# Mutating a minibinder against bacterial sigma-70

The starting design was a 68-residue, three-helix minibinder modelled against the bacterial RNA polymerase subunit sigma-70. Its first helix and long loop made many of the polar contacts, while the other two helices supplied mostly hydrophobic ones.

Target sequence: MNTEPIWKSWFARHGSKLLLFARQQARNPHDAEDLVQEAFVRIWRLYGHTGEVAPGLVYRAVRRLAIDWARSIDRRTIREQKTFELSPLSSAFEDNLEKNERQETLLRVVDRLPDEQKEVLTLKIWGELTFDEIARTLDLSLNTVASRYRYALQKLREWLPRELEEPSIKTSRS

Starting binder: PLTPEERAEYREIVRRGVARSDRRRAERIAAGVENPMDGDFDADNPEDRAFFDVLYEVSPEEAMRLLQ

Predicted structure:
Amino acid sequence: MNTEPIWKSWFARHGSKLLLFARQQARNPHDAEDLVQEAFVRIWRLYGHTGEVAPGLVYRAVRRLAIDWARSIDRRTIREQKTFELSPLSSAFEDNLEKNERQETLLRVVDRLPDEQKEVLTLKIWGELTFDEIARTLDLSLNTVASRYRYALQKLREWLPRELEEPSIKTSRS
Amino acid sequence: PLTPEERAEYREIVRRGVARSDRRRAERIAAGVENPMDGDFDADNPEDRAFFDVLYEVSPEEAMRLLQ
């Protein structure tokens, strides 16, 4: 009994985290939504009818597409496919993304990490990939992946309590 | 959720893993390696593997606490 598309609930849970990863992967941050949309279309066509889609599949697709788009080879093909099945996904970015105070703080802190640490961290905690899968995805040694993850976590440990104590710089005095 | 005994065991595994990582990173800096933070763990070393496994098994929040 599936009267509502399963992808909408899935996207509400994962979309903002995917966008953060896509913005880090994209040469132009304005392409991040398009990257997520195209990655999601490809993965959902293959696995969407089986139920739950593992987030790692979509994260890896975003990584692959970002590399292809940096070469400027596949951007035209992506636009043609975008208008076919998931055009409403742009609306989902606006309406269904999780937005609460604690989640926004976490995303902001993660966004401040060095790019190489940020990508490993996001693939591990939100993409739910193993270290081996991350190593293959990023074309890195397992040792490098583990080192970057450790340093990313240490930075989060240092930064996250401070961000939670200072909820807003502009309006915290009200 | 970890029991107190599990937490103590994991904390020691992580502490030793960090010490090895820091030592290897320092050696890579001294050797002039281009990316000295990369590969400062050896996944084929049984103790480093245990360290990786702990970080994989626990939640990210617990991992951050253990890395202190």

Much of the interface followed the target helix running through Asn143, Arg150 and Arg157. All structures and binding changes here were computed from predicted interfaces, with nothing measured. Each variant carried two binder mutations and was compared with the baseline, meaning the best design up to that point.

## Ser21 to Asp, Asp38 to Phe

Ser21 hydrogen-bonded to target Arg150. Asp38 touched the target's Thr144 and formed a salt bridge with its Arg148, though close to its like-charged Glu116.

The variant ranked worse and could not be placed reliably on the target. Losing the salt bridge may have outweighed any relief from repulsion.

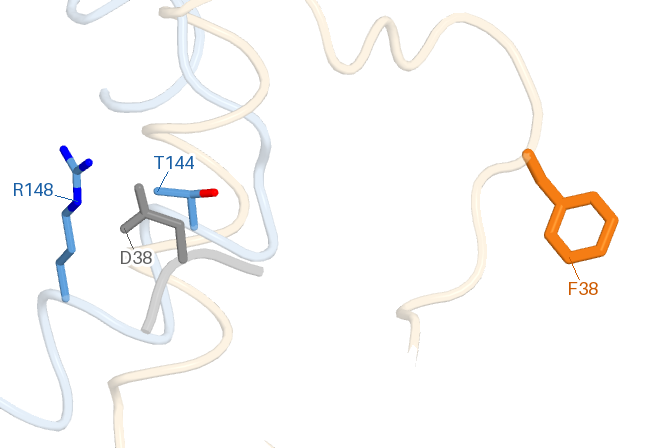
Asp38 to Phe overlaid on the baseline pose near target Thr144 and Arg148, with the old side chain gray, the new one orange and target residues blue. The close-ups each come from a single predicted structure, whose polar contacts are dashed; the discussion ignores those that don't recur across predictions.

## Phe41 to Pro, Tyr56 to Glu

Phe41 lay against target Ala146, Ser147 and Arg150, with a backbone hydrogen bond to Asn143. Tyr56 rested on target Lys124 and Thr130.

The calculation disfavored this pair, leaving its binding mode uncertain. Proline lacks a backbone NH and might have distorted the loop.

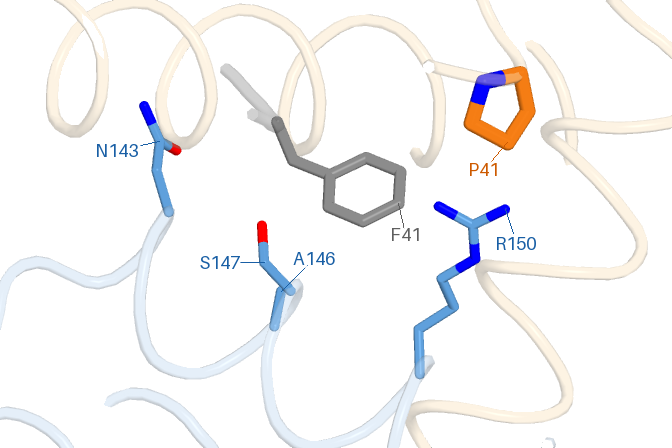
Phe41 to Pro on the baseline pose, with target Asn143, Ala146, Ser147 and Arg150.

## Asp22 to Trp, Phe41 to Ser

Asp22, in the first helix, formed a salt bridge with target Arg150, which the binder's Phe41 also touched.

This was a poorer predicted binder, with no dependable pose. Both mutations plausibly removed support around that arginine.

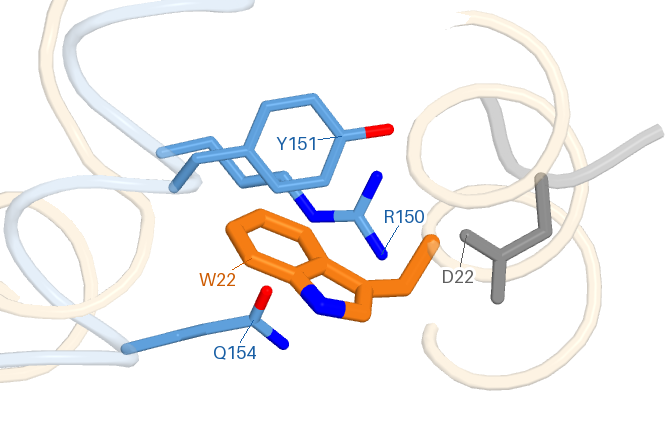
Asp22 to Trp on the baseline pose, near target Arg150, Tyr151 and Gln154.

## Asp38 to Pro, Phe52 to Val

Asp38 paired with target Arg148, while Phe52 in the second helix covered target Phe131 and Ala146.

The mutations were expected to reduce affinity. The new contacts were unclear, but proline removed a charge and valine may have been too short for the hydrophobic patch.

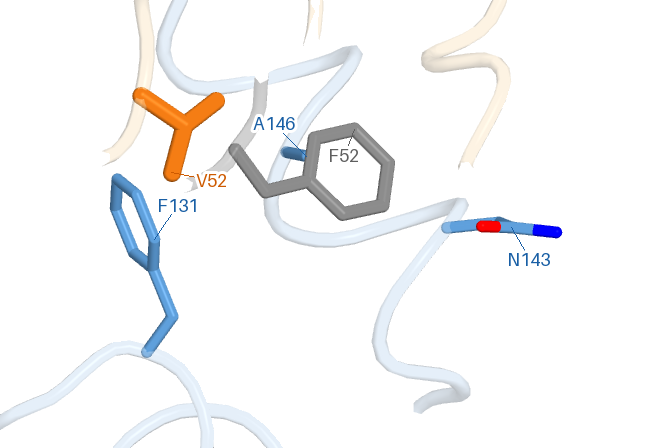
Phe52 to Val beside target Phe131, Asn143 and Ala146.

## Arg25 to Val, Met64 to Gln

Arg25 leaned on target Tyr151. Met64, in the third helix, nestled against target Leu153, Leu156 and Arg157.

The modelled interface deteriorated, and no trustworthy arrangement emerged. Valine has less reach than arginine, and polar glutamine may have suited the leucines poorly.

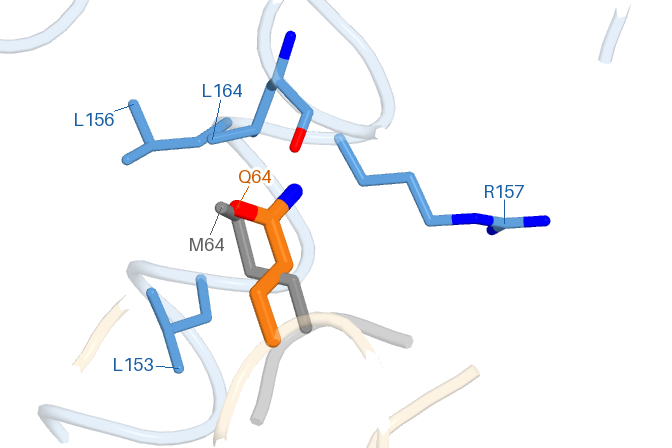
Met64 to Gln among target Leu153, Leu156, Arg157 and Leu164.

## Asp38 to His, Gly39 to Leu

Next to Asp38 and its salt bridge, Gly39 only grazed target Asn143, Thr144 and Ser147.

This combination ranked worse. Its placement was unresolved, so lost charge pairing and a crowded loop are only possible explanations.

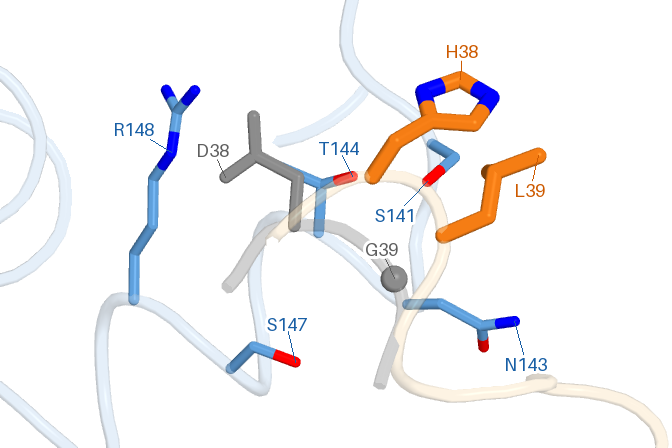
Asp38 to His and Gly39 to Leu on the baseline pose, near target Asn143, Thr144, Ser147 and Arg148.

## Asp22 to Arg, Gly39 to Gln

Asp22 offered a negative charge to target Arg150, and Gly39 sat at the edge of contact with target Thr144.

The result was a poorer predicted binder without a well-defined pose. Setting one arginine opposite another could have turned attraction into repulsion.

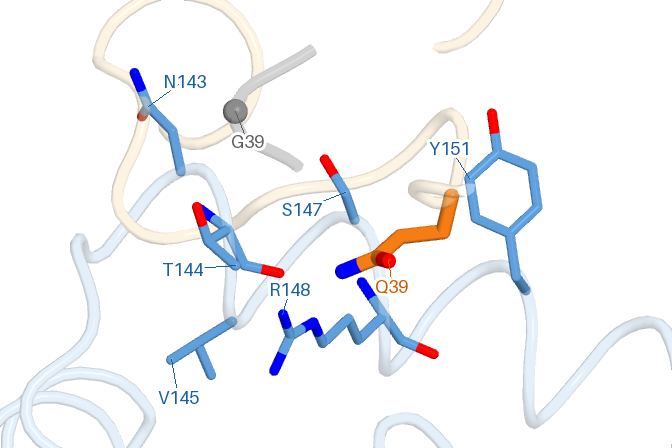
Gly39 to Gln on the baseline pose, near target Asn143, Thr144, Ser147 and Arg148.

## Asp22 to Ser, Asp40 to Gly

Asp22 engaged target Arg150, while Asp40 in the binder's loop hydrogen-bonded to target Ser147 and Tyr151.

Reduced affinity was predicted. The geometry was uncertain, but removing both carboxylates probably thinned the polar network.

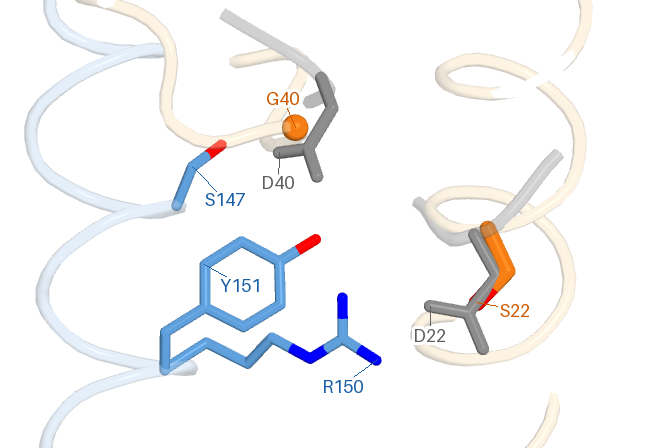
Asp40 to Gly and Asp22 to Ser on the baseline pose, with target Ser147, Arg150 and Tyr151.

## Gly39 to Ser, Ala63 to Leu

Gly39 skimmed the target around Thr144, and Ala63 in the third helix scarcely reached target Leu153.

The pair was disfavored by the calculation and gave no reliable complex. Every variant replacing Gly39 ranked worse, suggesting a need for glycine's flexibility, although each carried a second mutation.

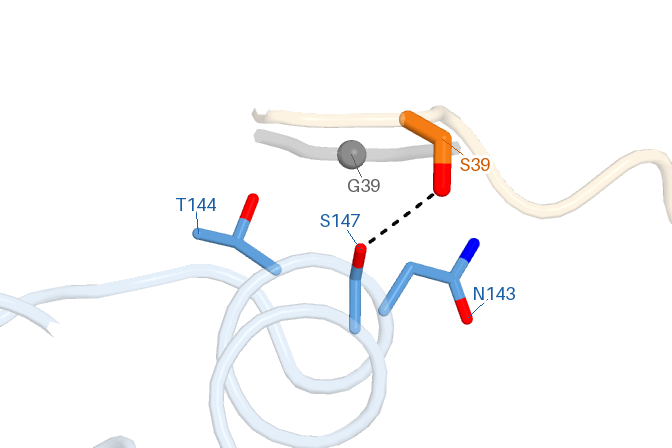
Gly39 to Ser beside target Asn143, Thr144 and Ser147.

## Asp40 to Trp, Asp42 to Leu

Asp40 bonded to the hydroxyls of target Ser147 and Tyr151, whereas the binder's Asp42 only brushed target Asn143.

The variant ranked worse, leaving the starting design as the baseline. No pose was convincing, but bulky tryptophan would be unlikely to preserve aspartate's hydrogen bonds.

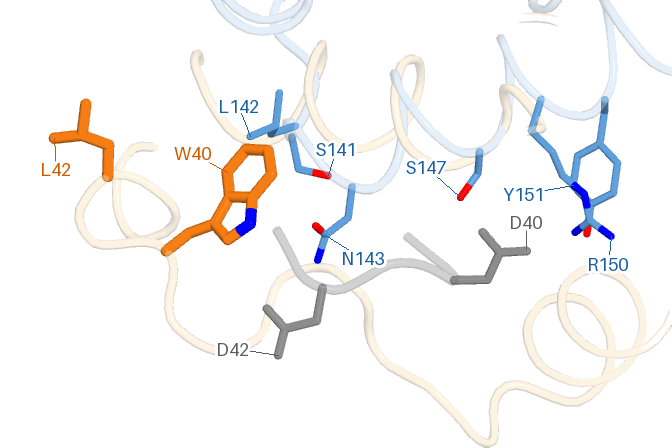
Asp40 to Trp and Asp42 to Leu on the baseline pose, near target Asn143, Ser147, Arg150 and Tyr151.

## Tyr56 to Asp, Ala63 to Leu

Tyr56 lay against target Lys124 and Thr130 without offering a charge. Ala63 made only marginal contact with target Leu153.

The modelled interface improved greatly, and this variant became the baseline. Asp56 formed a salt bridge and a backbone hydrogen bond with target Lys124. It also touched target Phe131 and hydrogen-bonded to that residue's backbone. Leu63 reached target Tyr149 and Leu153, while binder Leu55 and Leu67 gained contacts with target Phe131 and Arg150, respectively.

Charge pairing and fuller hydrophobic packing may both have helped. Neither mutation was tested alone, and Leu63 had already appeared in a lower-ranked pair, as had another acid, Glu56.

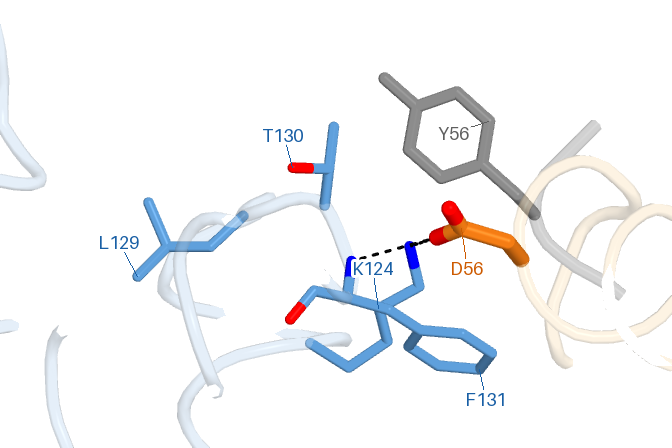
Tyr56 to Asp with target Lys124, Leu129, Thr130 and Phe131.

## Leu55 to Phe, Glu61 to Asp

In the new baseline, Leu55 contacted target Phe131 and Arg150. Glu61 lightly touched target Ile169.

This variant ranked far worse. Phe55 met target Phe131 and Tyr149, and Asp61 had no stable partner. Binder Asp56 lost its backbone bond to target Lys124, and binder Leu67 left target Arg150, suggesting that the larger ring disturbed nearby contacts.

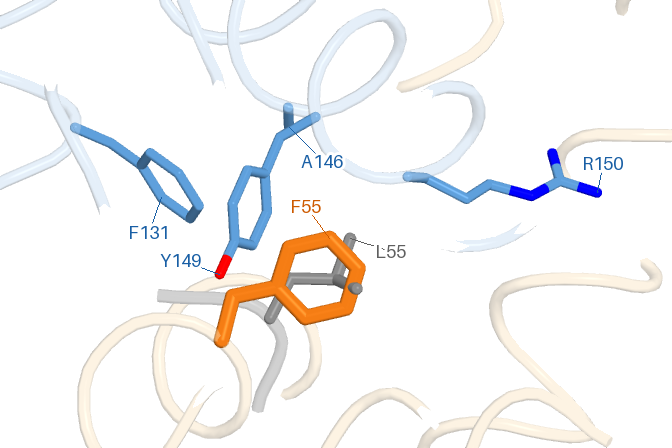
Leu55 to Phe among target Phe131, Ala146, Tyr149 and Arg150.

## Arg25 to Ile, Asp38 to Leu

Arg25 both touched and hydrogen-bonded to target Tyr151, while Asp38 hydrogen-bonded to target Thr144.

The calculation strongly disfavored the pair. Ile25 still touched the tyrosine, but Leu38 hardly reached the threonine. Binder Met64 and Leu67 also lost contact with target Arg157 and Arg150, respectively. The missing hydrogen bonds probably contributed, since neither new side chain could make them.

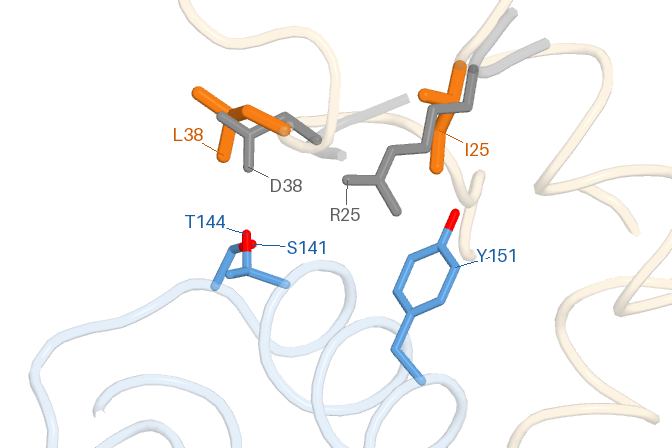
Asp38 to Leu and Arg25 to Ile with target Ser141, Thr144 and Tyr151.

## Phe41 to Ile, Phe52 to Ile

Phe41 contacted target Asn143, Ala146 and Ser147. Phe52 sat against target Phe131, Leu142 and Ala146.

This was a better predicted binder, and both mutations were carried forward. Ile41 kept the backbone bond to target Asn143 and the contacts with Ala146 and Ser147, while Ile52 retained the same partners. Binder Asp38 again came close to target Glu116. The contacts do not readily explain the gain, though smaller side chains may have fitted more comfortably.

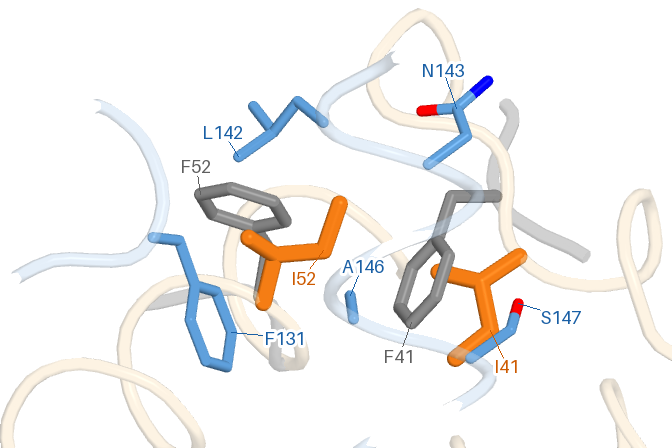
Phe41 to Ile and Phe52 to Ile with target Phe131, Leu142, Asn143, Ala146 and Ser147.

## Ile41 to Phe, Leu55 to Phe

Ile41 rested on target Ala146 and Ser147, and Leu55 on target Phe131 and Arg150.

The modelled interface deteriorated sharply. Phe41 added contact with target Arg150 and Phe55 with target Tyr149, but binder Leu67 lost target Gln154. Binder Asp38 moved away from target Glu116 without rescuing the ranking. Both variants containing Phe55 fared far worse, which points to excess bulk there without isolating it.

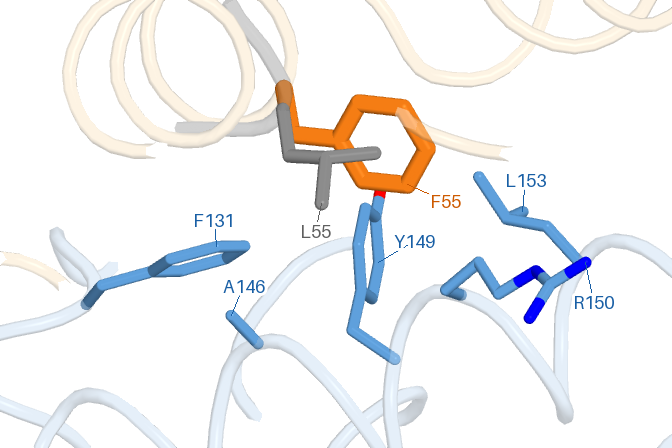
Leu55 to Phe beside target Phe131, Ala146, Tyr149, Arg150 and Leu153.

## Ile41 to Leu, Leu55 to Ala

Ile41 held the loop to target Asn143 through its backbone, and Leu55 spanned target Phe131 and Arg150.

Predicted affinity was essentially unchanged, so the baseline stayed. Leu41 reproduced isoleucine's contacts, while Ala55 kept only target Phe131. Binder Phe51 picked up target Arg150, perhaps compensating, although binder Leu67 lost target Leu153.

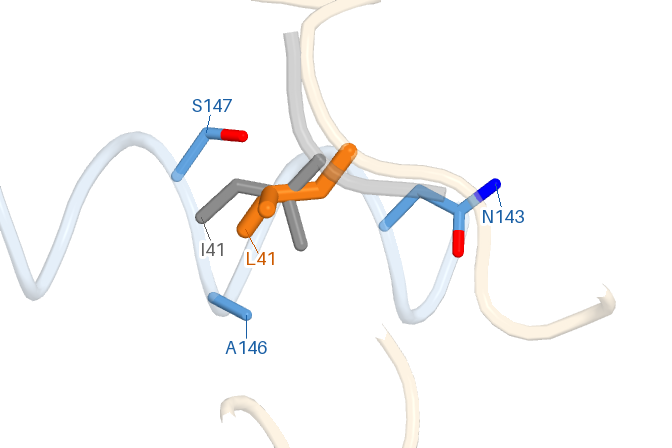
Ile41 to Leu with target Asn143, Ala146 and Ser147.

## The final design and what this target wants

The best design combined Phe41 to Ile, Phe52 to Ile, Tyr56 to Asp and Ala63 to Leu. It ranked far better than the start, and its interface was predicted with confidence.

Final binder: PLTPEERAEYREIVRRGVARSDRRRAERIAAGVENPMDGDIDADNPEDRAFIDVLDEVSPEELMRLLQ

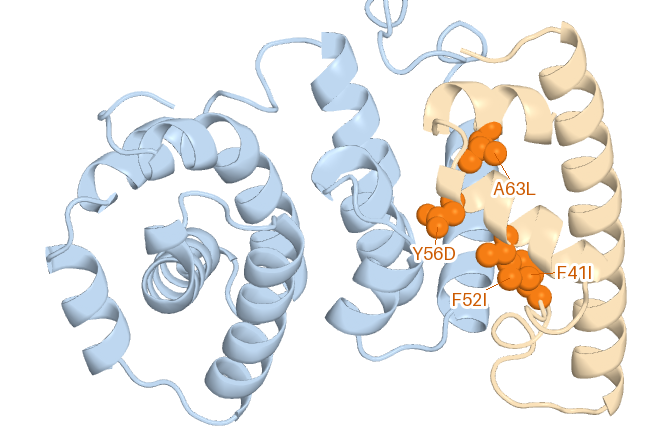
The final complex, with the target pale blue, the binder pale orange and side chains differing from the start as orange spheres.

The predictions favored keeping a polar network along the target helix. Binder Ser21, Asp22, Arg25 and Asp40 together engaged target Ser147, Arg150 and Tyr151. Aspartates at binder positions 38 and 56 paired with target Arg148 and Lys124, respectively.

Around that network, the predictions favored aliphatic side chains. Binder Ile41, Ile52 and Leu55 covered the target surface around Phe131 and Ala146, while binder Leu63, Met64 and Leu67 covered the stretch from Leu153 to Arg157.

The calculation argued against removing the binder's acids at 22, 38 and 40, replacing Gly39, putting proline or serine at 41, making position 64 polar, or installing phenylalanine at 55. Because the mutations came in pairs, each of these single-position preferences remains an inference.